The target is nucleotide sugar dehydrogenase from Leptotrichia wadei.

Target sequence: MAMLSEKTGANIEDVSKIMGFDHRIGNEFLNAGLGFGGSCFPKDTLAILNIGKNNDCEMSIVNSAVKFNDDLKDILIRKIKNKLGSVEGKTISILGLSFKPETDDIRESPAIKIIKKLINLGAKIKVYCPQGMEKTKKELENYSDCIKYCKNEYECAKNSDCLILTTEWEQFKNMDLEKIKNVMKSNYFFDFRNMFSDNENIRNYFHYYPIGRN

Starting minibinder: SEELKELAKAIKELAKEIVEYYDEGELKKILKKIKEVKEKYKGVSPIAISVLDFFANTVEFLL

The predicted pose of the binder on its target:
């Protein structure tokens, strides 16, 4: 698990760059993964870099980053609960499973943790992602009774109480928003990638909630 | 060092502020605070700068 989620960090050269000796590369790694999955930075990478051994204050800084990354998913779930009133008994559609587009890699994907949290709150889940479906079926095997794996974004949205976008696949950017709205039971759209924040029609079709907006 | 202790405390407080606020206006204020902390403690800890960049990039993504 950790080796796959740290493809660039599994190599000793890549690990050295993450130490921050090469600030540009370290920042790019942080940007790509932290906050929305794919981040092995907080624990595995920094443990390898031996940073915590030499300074309790720097370990505290790393621990703050790790906790923040975990808490962010709870903030997003809280926003969903507040807008829907409750998620119990709701059908929630999730578009995206991979931690980024053009990969089937689901390691540290925010979608996986969000799915687990919603199911634990009593929701039924429908999912679609262009890649990563099979890996997700294996990862969430114990939740299979609560998840429907769909073949496209329209089947995924059908009869759902809300839609959540977690990975910014180009296929989703080009989807027919009116058709999506028309097949849903309730037209709540939580866009965790802000893919549609500049779309002039998004709020004509949906109660639209990008990240960082009420 | 004392500066590193202050920086660690500031980072912990910034993390809590981000977690507790959804409002776009408050996020913009937090982003400004992050930039001010980075400048005030410039050169104190490369790790702290990376974490502050993480916070800033996350806040910018949320906006």
């Amino acid at each position: 698990m950790a080796m796959l989620s740290e493809k660039t960090g599994a190599n000793i050269e890549d690990v050295s760059k993450i130490m921050g000796f090469d600030h540009r590369i370290g920042n790019e790694f942080l940007n790509a993964g932290l906050g929305f999955g794919g981040s092995c930075f907080p624990k595995d990478t920094l443990a390898i870099l031996n940073i915590g051994k030499n300074n309790d204050c720097e370990m505290s800084i790393v621990n703050s980053a790790v906790k923040f990354n975990d808490d962010l998913k709870d903030i997003l779930i809280r926003k969903i609960k507040n807008k829907l009133g409750s998620v119990e008994g709701k059908t929630i559609s999730i578009l995206g499973l991979s931690f980024k587009p053009e990969t089937d890699d689901i390691r540290e994907s925010p979608a996986i943790k969000i799915i687990k949290k919603l199911i634990n709150l009593g929701a039924k889940i429908k999912v679609y992602c262009p890649q990563g479906m099979e890996k997700t079926k294996k990862e969430l095997e114990n939740y299979s009774d609560c998840i429907k794996y769909c073949k496209n974004e329209y089947e995924c949205a059908k009869n759902s109480d809300c839609l959540i976008l977690t990975t910014e696949w180009e296929q989703f950017k080009n989807m027919d928003l009116e058709k999506i709205k028309n097949v849903m039971k309730s037209n709540y759209f939580f866009d965790f990638r802000n893919m549609f924040s500049d779309n002039e029609n998004i709020r004509n079709y949906f109660h639209y909630y990008p990240i960082g907006r009420n | 060092s004392e500066e590193l202790k202050e920086l660690a405390k500031a980072i912990k407080e910034l993390a809590k502020e981000i977690v507790e606020y959804y409002d776009e206006g408050e996020l913009k204020k937090i982003l400004k605070k992050i930039k001010e902390v980075k400048e005030k403690y410039k050169g104190v800890s490369p790790i702290a700068i990376s974490v502050l960049d993480f916070f800033a990039n996350t806040v910018e993504f949320l906006l």

Every structure here is predicted, and every binding outcome is inferred from those predictions rather than measured.

## Mutant 1: positions 5 and 54

Changing the binder's lysine 5 to arginine and phenylalanine 54 to tryptophan leaves predicted affinity about level. Arg5 only grazes target Cys57, where lysine rested. The larger ring trades target Leu34 and Gly35 for Phe29, Phe36, Ala65 and Leu72, but the binder shifts and loses packing elsewhere, perhaps cancelling any gain.

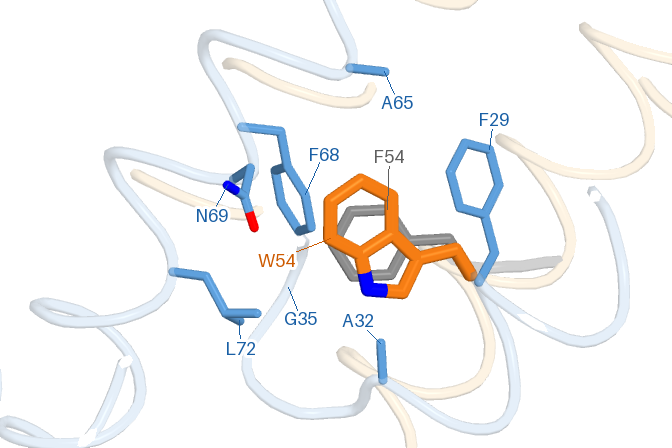
Phenylalanine 54 (gray, old binder overlaid on the new pose) to tryptophan (orange), with target residues including Phe29, Phe68 and Leu72 (blue). These views use one predicted model apiece and draw its polar contacts as dashes; the text follows the consensus of the predictions, so the two can differ.

## Mutant 2: positions 50 and 54

Serine 50 to alanine, with phenylalanine 54 to tryptophan, has a neutral predicted effect. Ala50 finds target Phe29, and Trp54 reaches target Phe36, Ala65 and Leu72. Again the binder moves, separating its Val19 from target Phe68 and its Val51 from target Ile61.

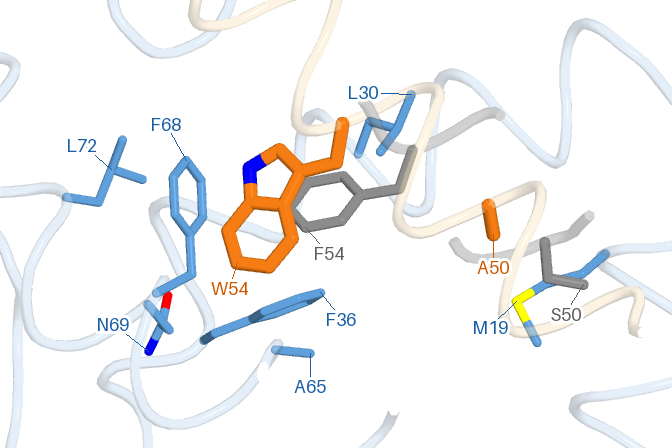
Serine 50 to alanine and phenylalanine 54 to tryptophan, with target Leu30, Phe36 and Phe68.

## Mutant 3: positions 5 and 18

With lysine 5 to glycine and isoleucine 18 to methionine, predicted affinity falls sharply. The original side chains lie against target Cys57 and Phe68, respectively, but the mutant cannot be placed reliably. Glycine may loosen the binder's first helix, or flexible methionine may fit poorly.

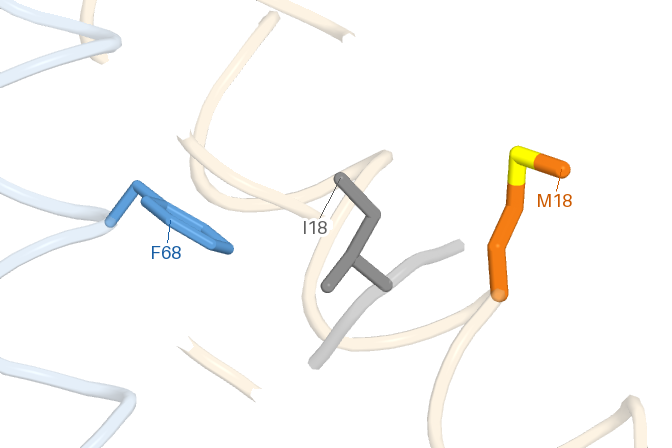
Isoleucine 18 to methionine, overlaid on the earlier pose beside target Phe68.

## Mutant 4: positions 8 and 48

Alanine 8 to glycine plus alanine 48 to leucine is expected to hurt badly. Both alanines sit against target Ile61, and the mutant has no convincing bound arrangement. Glycine removes a methyl group while leucine adds bulk, so either could spoil a close fit.

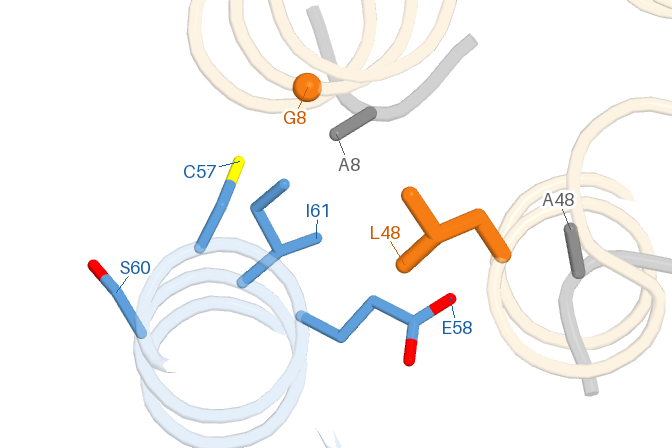
Alanine 8 to glycine and alanine 48 to leucine, near target Cys57 and Ile61.

## Mutant 5: positions 58 and 60

Threonine 58 to isoleucine and glutamate 60 to lysine make the design more likely to bind, by the model. On the binder's third helix, Ile58 keeps target Phe68 and adds Leu72, plausibly because this greasy patch prefers hydrocarbon to threonine's hydroxyl. Lys60 reaches target Gly212 and Asn214, whereas glutamate had no consistent partner. Both mutations carry forward, and this mutant replaces the starting design as the running best.

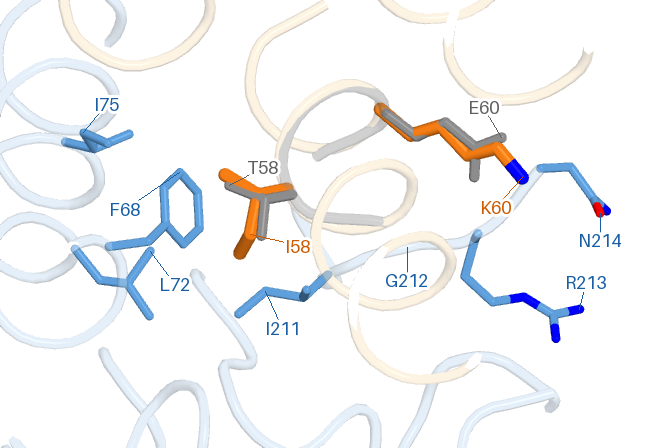
Threonine 58 to isoleucine and glutamate 60 to lysine, overlaid on the new pose with target Phe68, Leu72, Gly212 and Asn214.

## Mutant 6: position 58

For isoleucine 58 to leucine, the predicted effect is strongly negative. Leucine retains target Phe68 and Leu72 and even adds Ile75, so the contacts don't explain the drop. Shape may matter: isoleucine and threonine both branch next to the backbone, while leucine branches farther out.

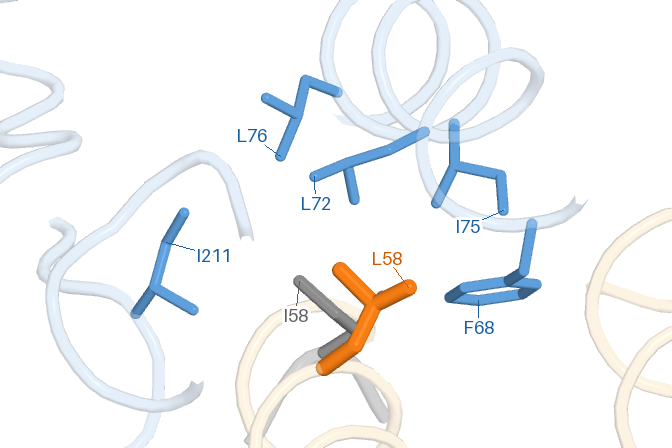
Isoleucine 58 to leucine, beside target Phe68, Leu72 and Ile75.

## Mutant 7: positions 22 and 53

Tyrosine 22 to leucine and aspartate 53 to leucine hardly move predicted affinity. Replacing the binder's loop tyrosine removes a hydrogen bond to target Asn82 and most of its contact with Arg78. Position 53 loses a faint touch on target Leu30. These interactions appear dispensable.

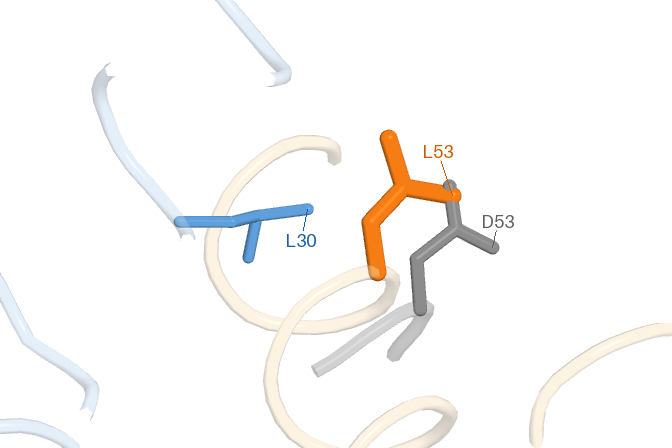
Aspartate 53 to leucine, near target Leu30.

## Mutant 8: position 60

Reverting lysine 60 to glutamate is expected to neither help nor hurt. Glutamate leans on target Arg213 instead of Gly212 and Asn214. Since either charge serves, Ile58 probably supplies the gain in mutant 5. The running best keeps Lys60.

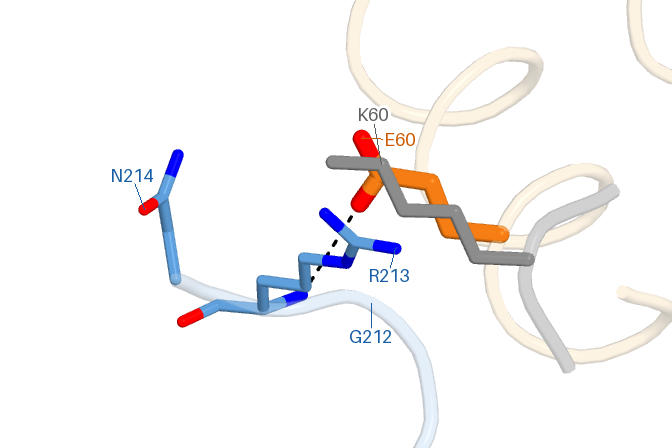
Lysine 60 to glutamate, alongside target Gly212, Arg213 and Asn214.

## Mutant 9: position 4

After leucine 4 to phenylalanine, the design is about as likely to bind, by the model. The ring keeps target Cys57 and Glu58 and adds Asn54 and Ile61. However, binder Ser45 loses its hydrogen bond to target Glu58, possibly offsetting the extra packing.

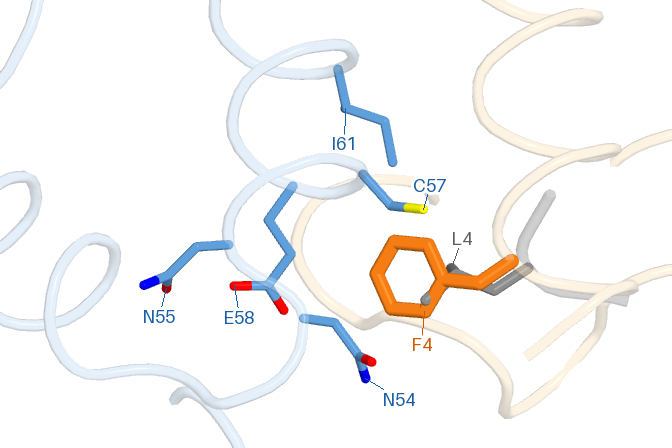
Leucine 4 to phenylalanine, with target Asn54, Cys57, Glu58 and Ile61.

## Mutant 10: position 61

Phenylalanine 61 to histidine is expected to hurt. Phenylalanine nestles among target Leu76, Lys79, Phe190, Phe192, Tyr209 and Ile211, a largely hydrophobic cluster that probably suits polar histidine less well. The binder shifts, His61 meets target Leu30 instead, and binder Asn57 loses its backbone hydrogen bond to target Gly212.

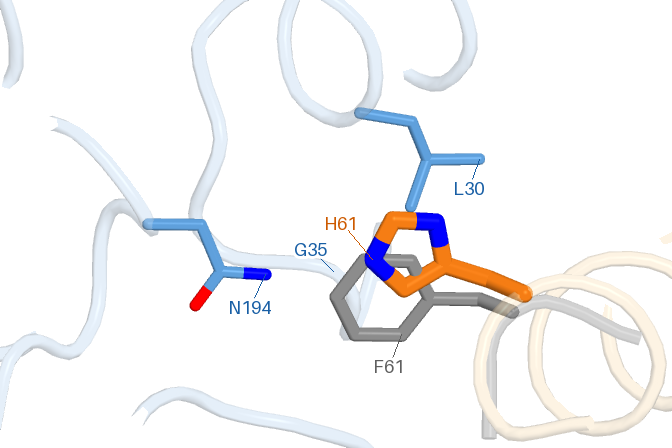
Phenylalanine 61 to histidine, overlaid on the new pose with target Leu30, Gly35 and Asn194.

## Mutant 11: position 15

With alanine 15 to serine, predicted affinity holds steady. Both small side chains fit against target Phe68, suggesting that this spot on the first helix has room for a hydroxyl. Binder Val19 regains a backbone hydrogen bond to target Arg78, without evident benefit.

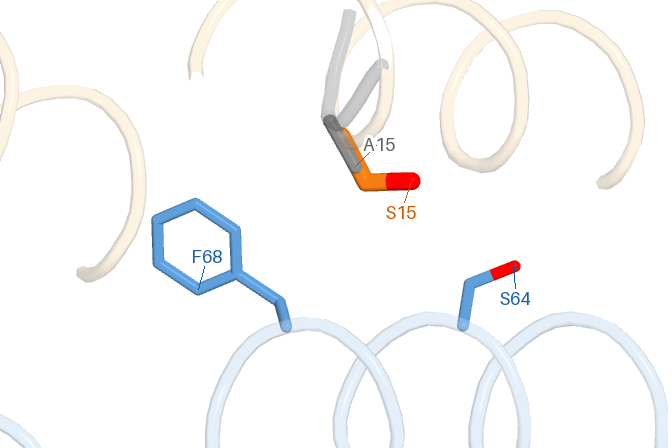
Alanine 15 to serine, beside target Ser64 and Phe68.

## Mutant 12: positions 53 and 54

Aspartate 53 to glutamate and phenylalanine 54 to histidine together have little predicted effect. Glu53 loses aspartate's marginal contact with target Leu30. His54 keeps target Phe68 but gives up Leu30, Leu34 and Leu72. The contacts leave it unclear why this costs so little.

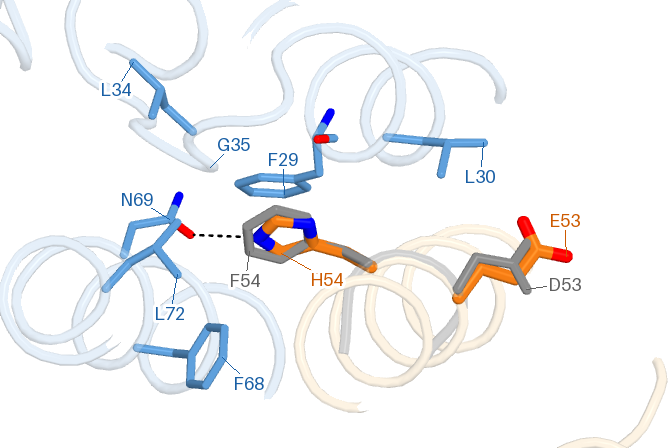
Aspartate 53 to glutamate and phenylalanine 54 to histidine, with target Leu30, Leu34 and Phe68.

## Mutant 13: position 15

On changing alanine 15 to methionine, predicted affinity falls. Methionine still meets target Phe68 and extends to Ser64 and Lys67. Given that serine is tolerated, the longer side chain probably crowds the target helix.

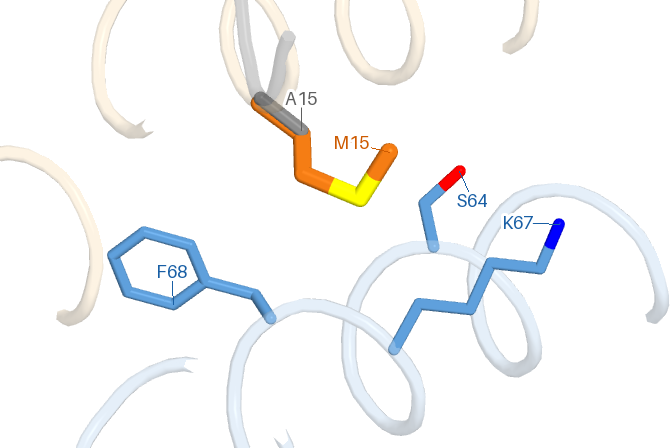
Alanine 15 to methionine, with target Ser64, Lys67 and Phe68.

## Mutant 14: position 57

Asparagine 57 to serine leaves predicted affinity essentially unchanged. Packing against target Gly212 disappears, but the hydrogen bond to it survives. That bond joins backbone to backbone, which may explain why the side chain can shrink.

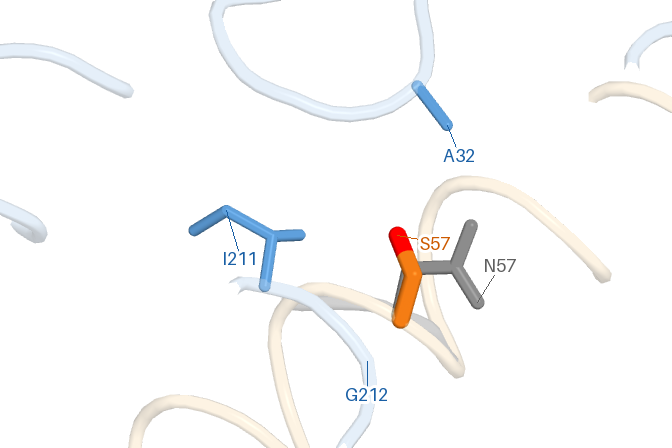
Asparagine 57 to serine, near target Ala32, Ile211 and Gly212.

## Mutant 15: positions 48 and 54

Alanine 48 to arginine and phenylalanine 54 to isoleucine make the design far less likely to bind, by the model. No dependable placement emerges. Arginine puts bulk and charge where alanine met target Ile61, while isoleucine removes the ring beside target Phe68. Either could be responsible.

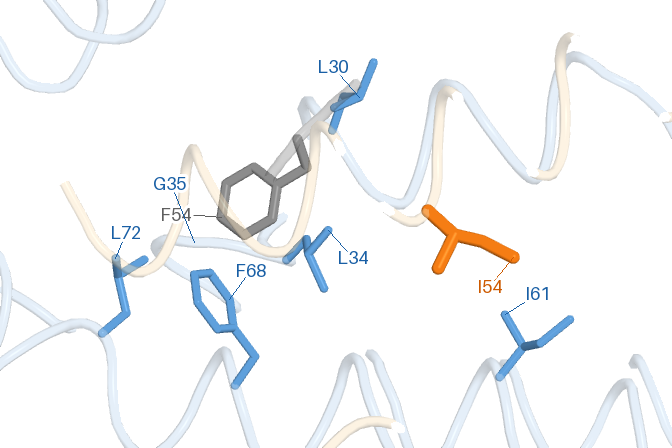
Phenylalanine 54 to isoleucine, overlaid on the earlier pose with target Leu30, Leu34, Phe68 and Leu72.

## Mutant 16: position 54

With phenylalanine 54 to tryptophan alone, predicted affinity rises. The ring keeps target Phe68 and exchanges Leu30, Leu34 and Leu72 for Phe29, Phe36, Ala65 and Asn69. Binder Val51 also gains target Phe29, and binder Val19 recovers its backbone hydrogen bond to target Arg78. Trp54 joins the running best.

The broad indole plausibly suits these aromatic neighbors, yet similar contacts bring no gain in mutants 1 and 2. Those carry other mutations, lack Ile58 and Lys60, and shift on the target, so the benefit seems to depend on context.

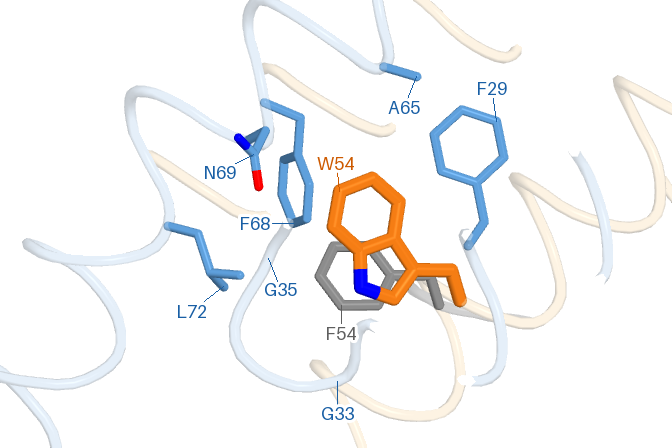
Phenylalanine 54 to tryptophan, among target Phe29, Ala65, Phe68 and Asn69.

## The final design

Mutant 16 is the overall best, combining threonine 58 to isoleucine, glutamate 60 to lysine and phenylalanine 54 to tryptophan. Its interface is confidently modelled, and its predicted affinity is far above the starting design's.

Final sequence: SEELKELAKAIKELAKEIVEYYDEGELKKILKKIKEVKEKYKGVSPIAISVLDWFANIVKFLL

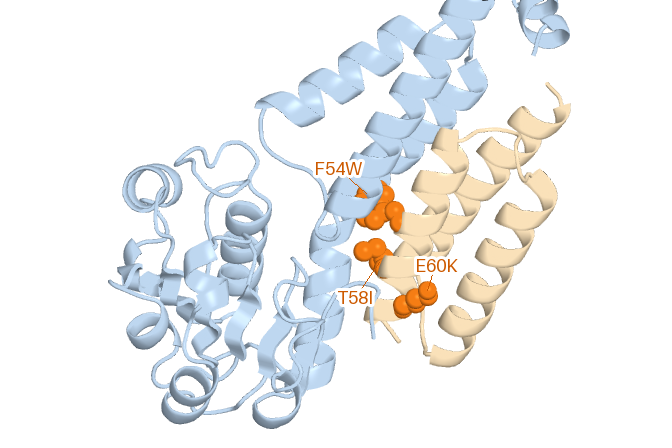
The final complex, with the target pale blue, the binder pale orange and the mutated side chains as orange spheres.

## What this target wants

The predictions favor well-shaped hydrophobic side chains on the binder's third helix: tryptophan at 54 against target Phe29, Phe36 and Phe68, together with isoleucine at 58 against target Phe68 and Leu72, and phenylalanine at 61 against target Phe190, Phe192 and Tyr209. They also favor a small residue at binder position 15. Alanines at 8 and 48, facing target Ile61, look worth keeping, though that evidence comes only from paired mutations.

Binder positions 4, 22, 53, 57 and 60 tolerate the substitutions tried. The changes to avoid are leucine at 58, histidine at 61 and methionine at 15, and more tentatively glycine in the first helix, methionine at 18, bulk at 48 or loss of the ring at 54. Fit appears to matter more than simply touching more of the target.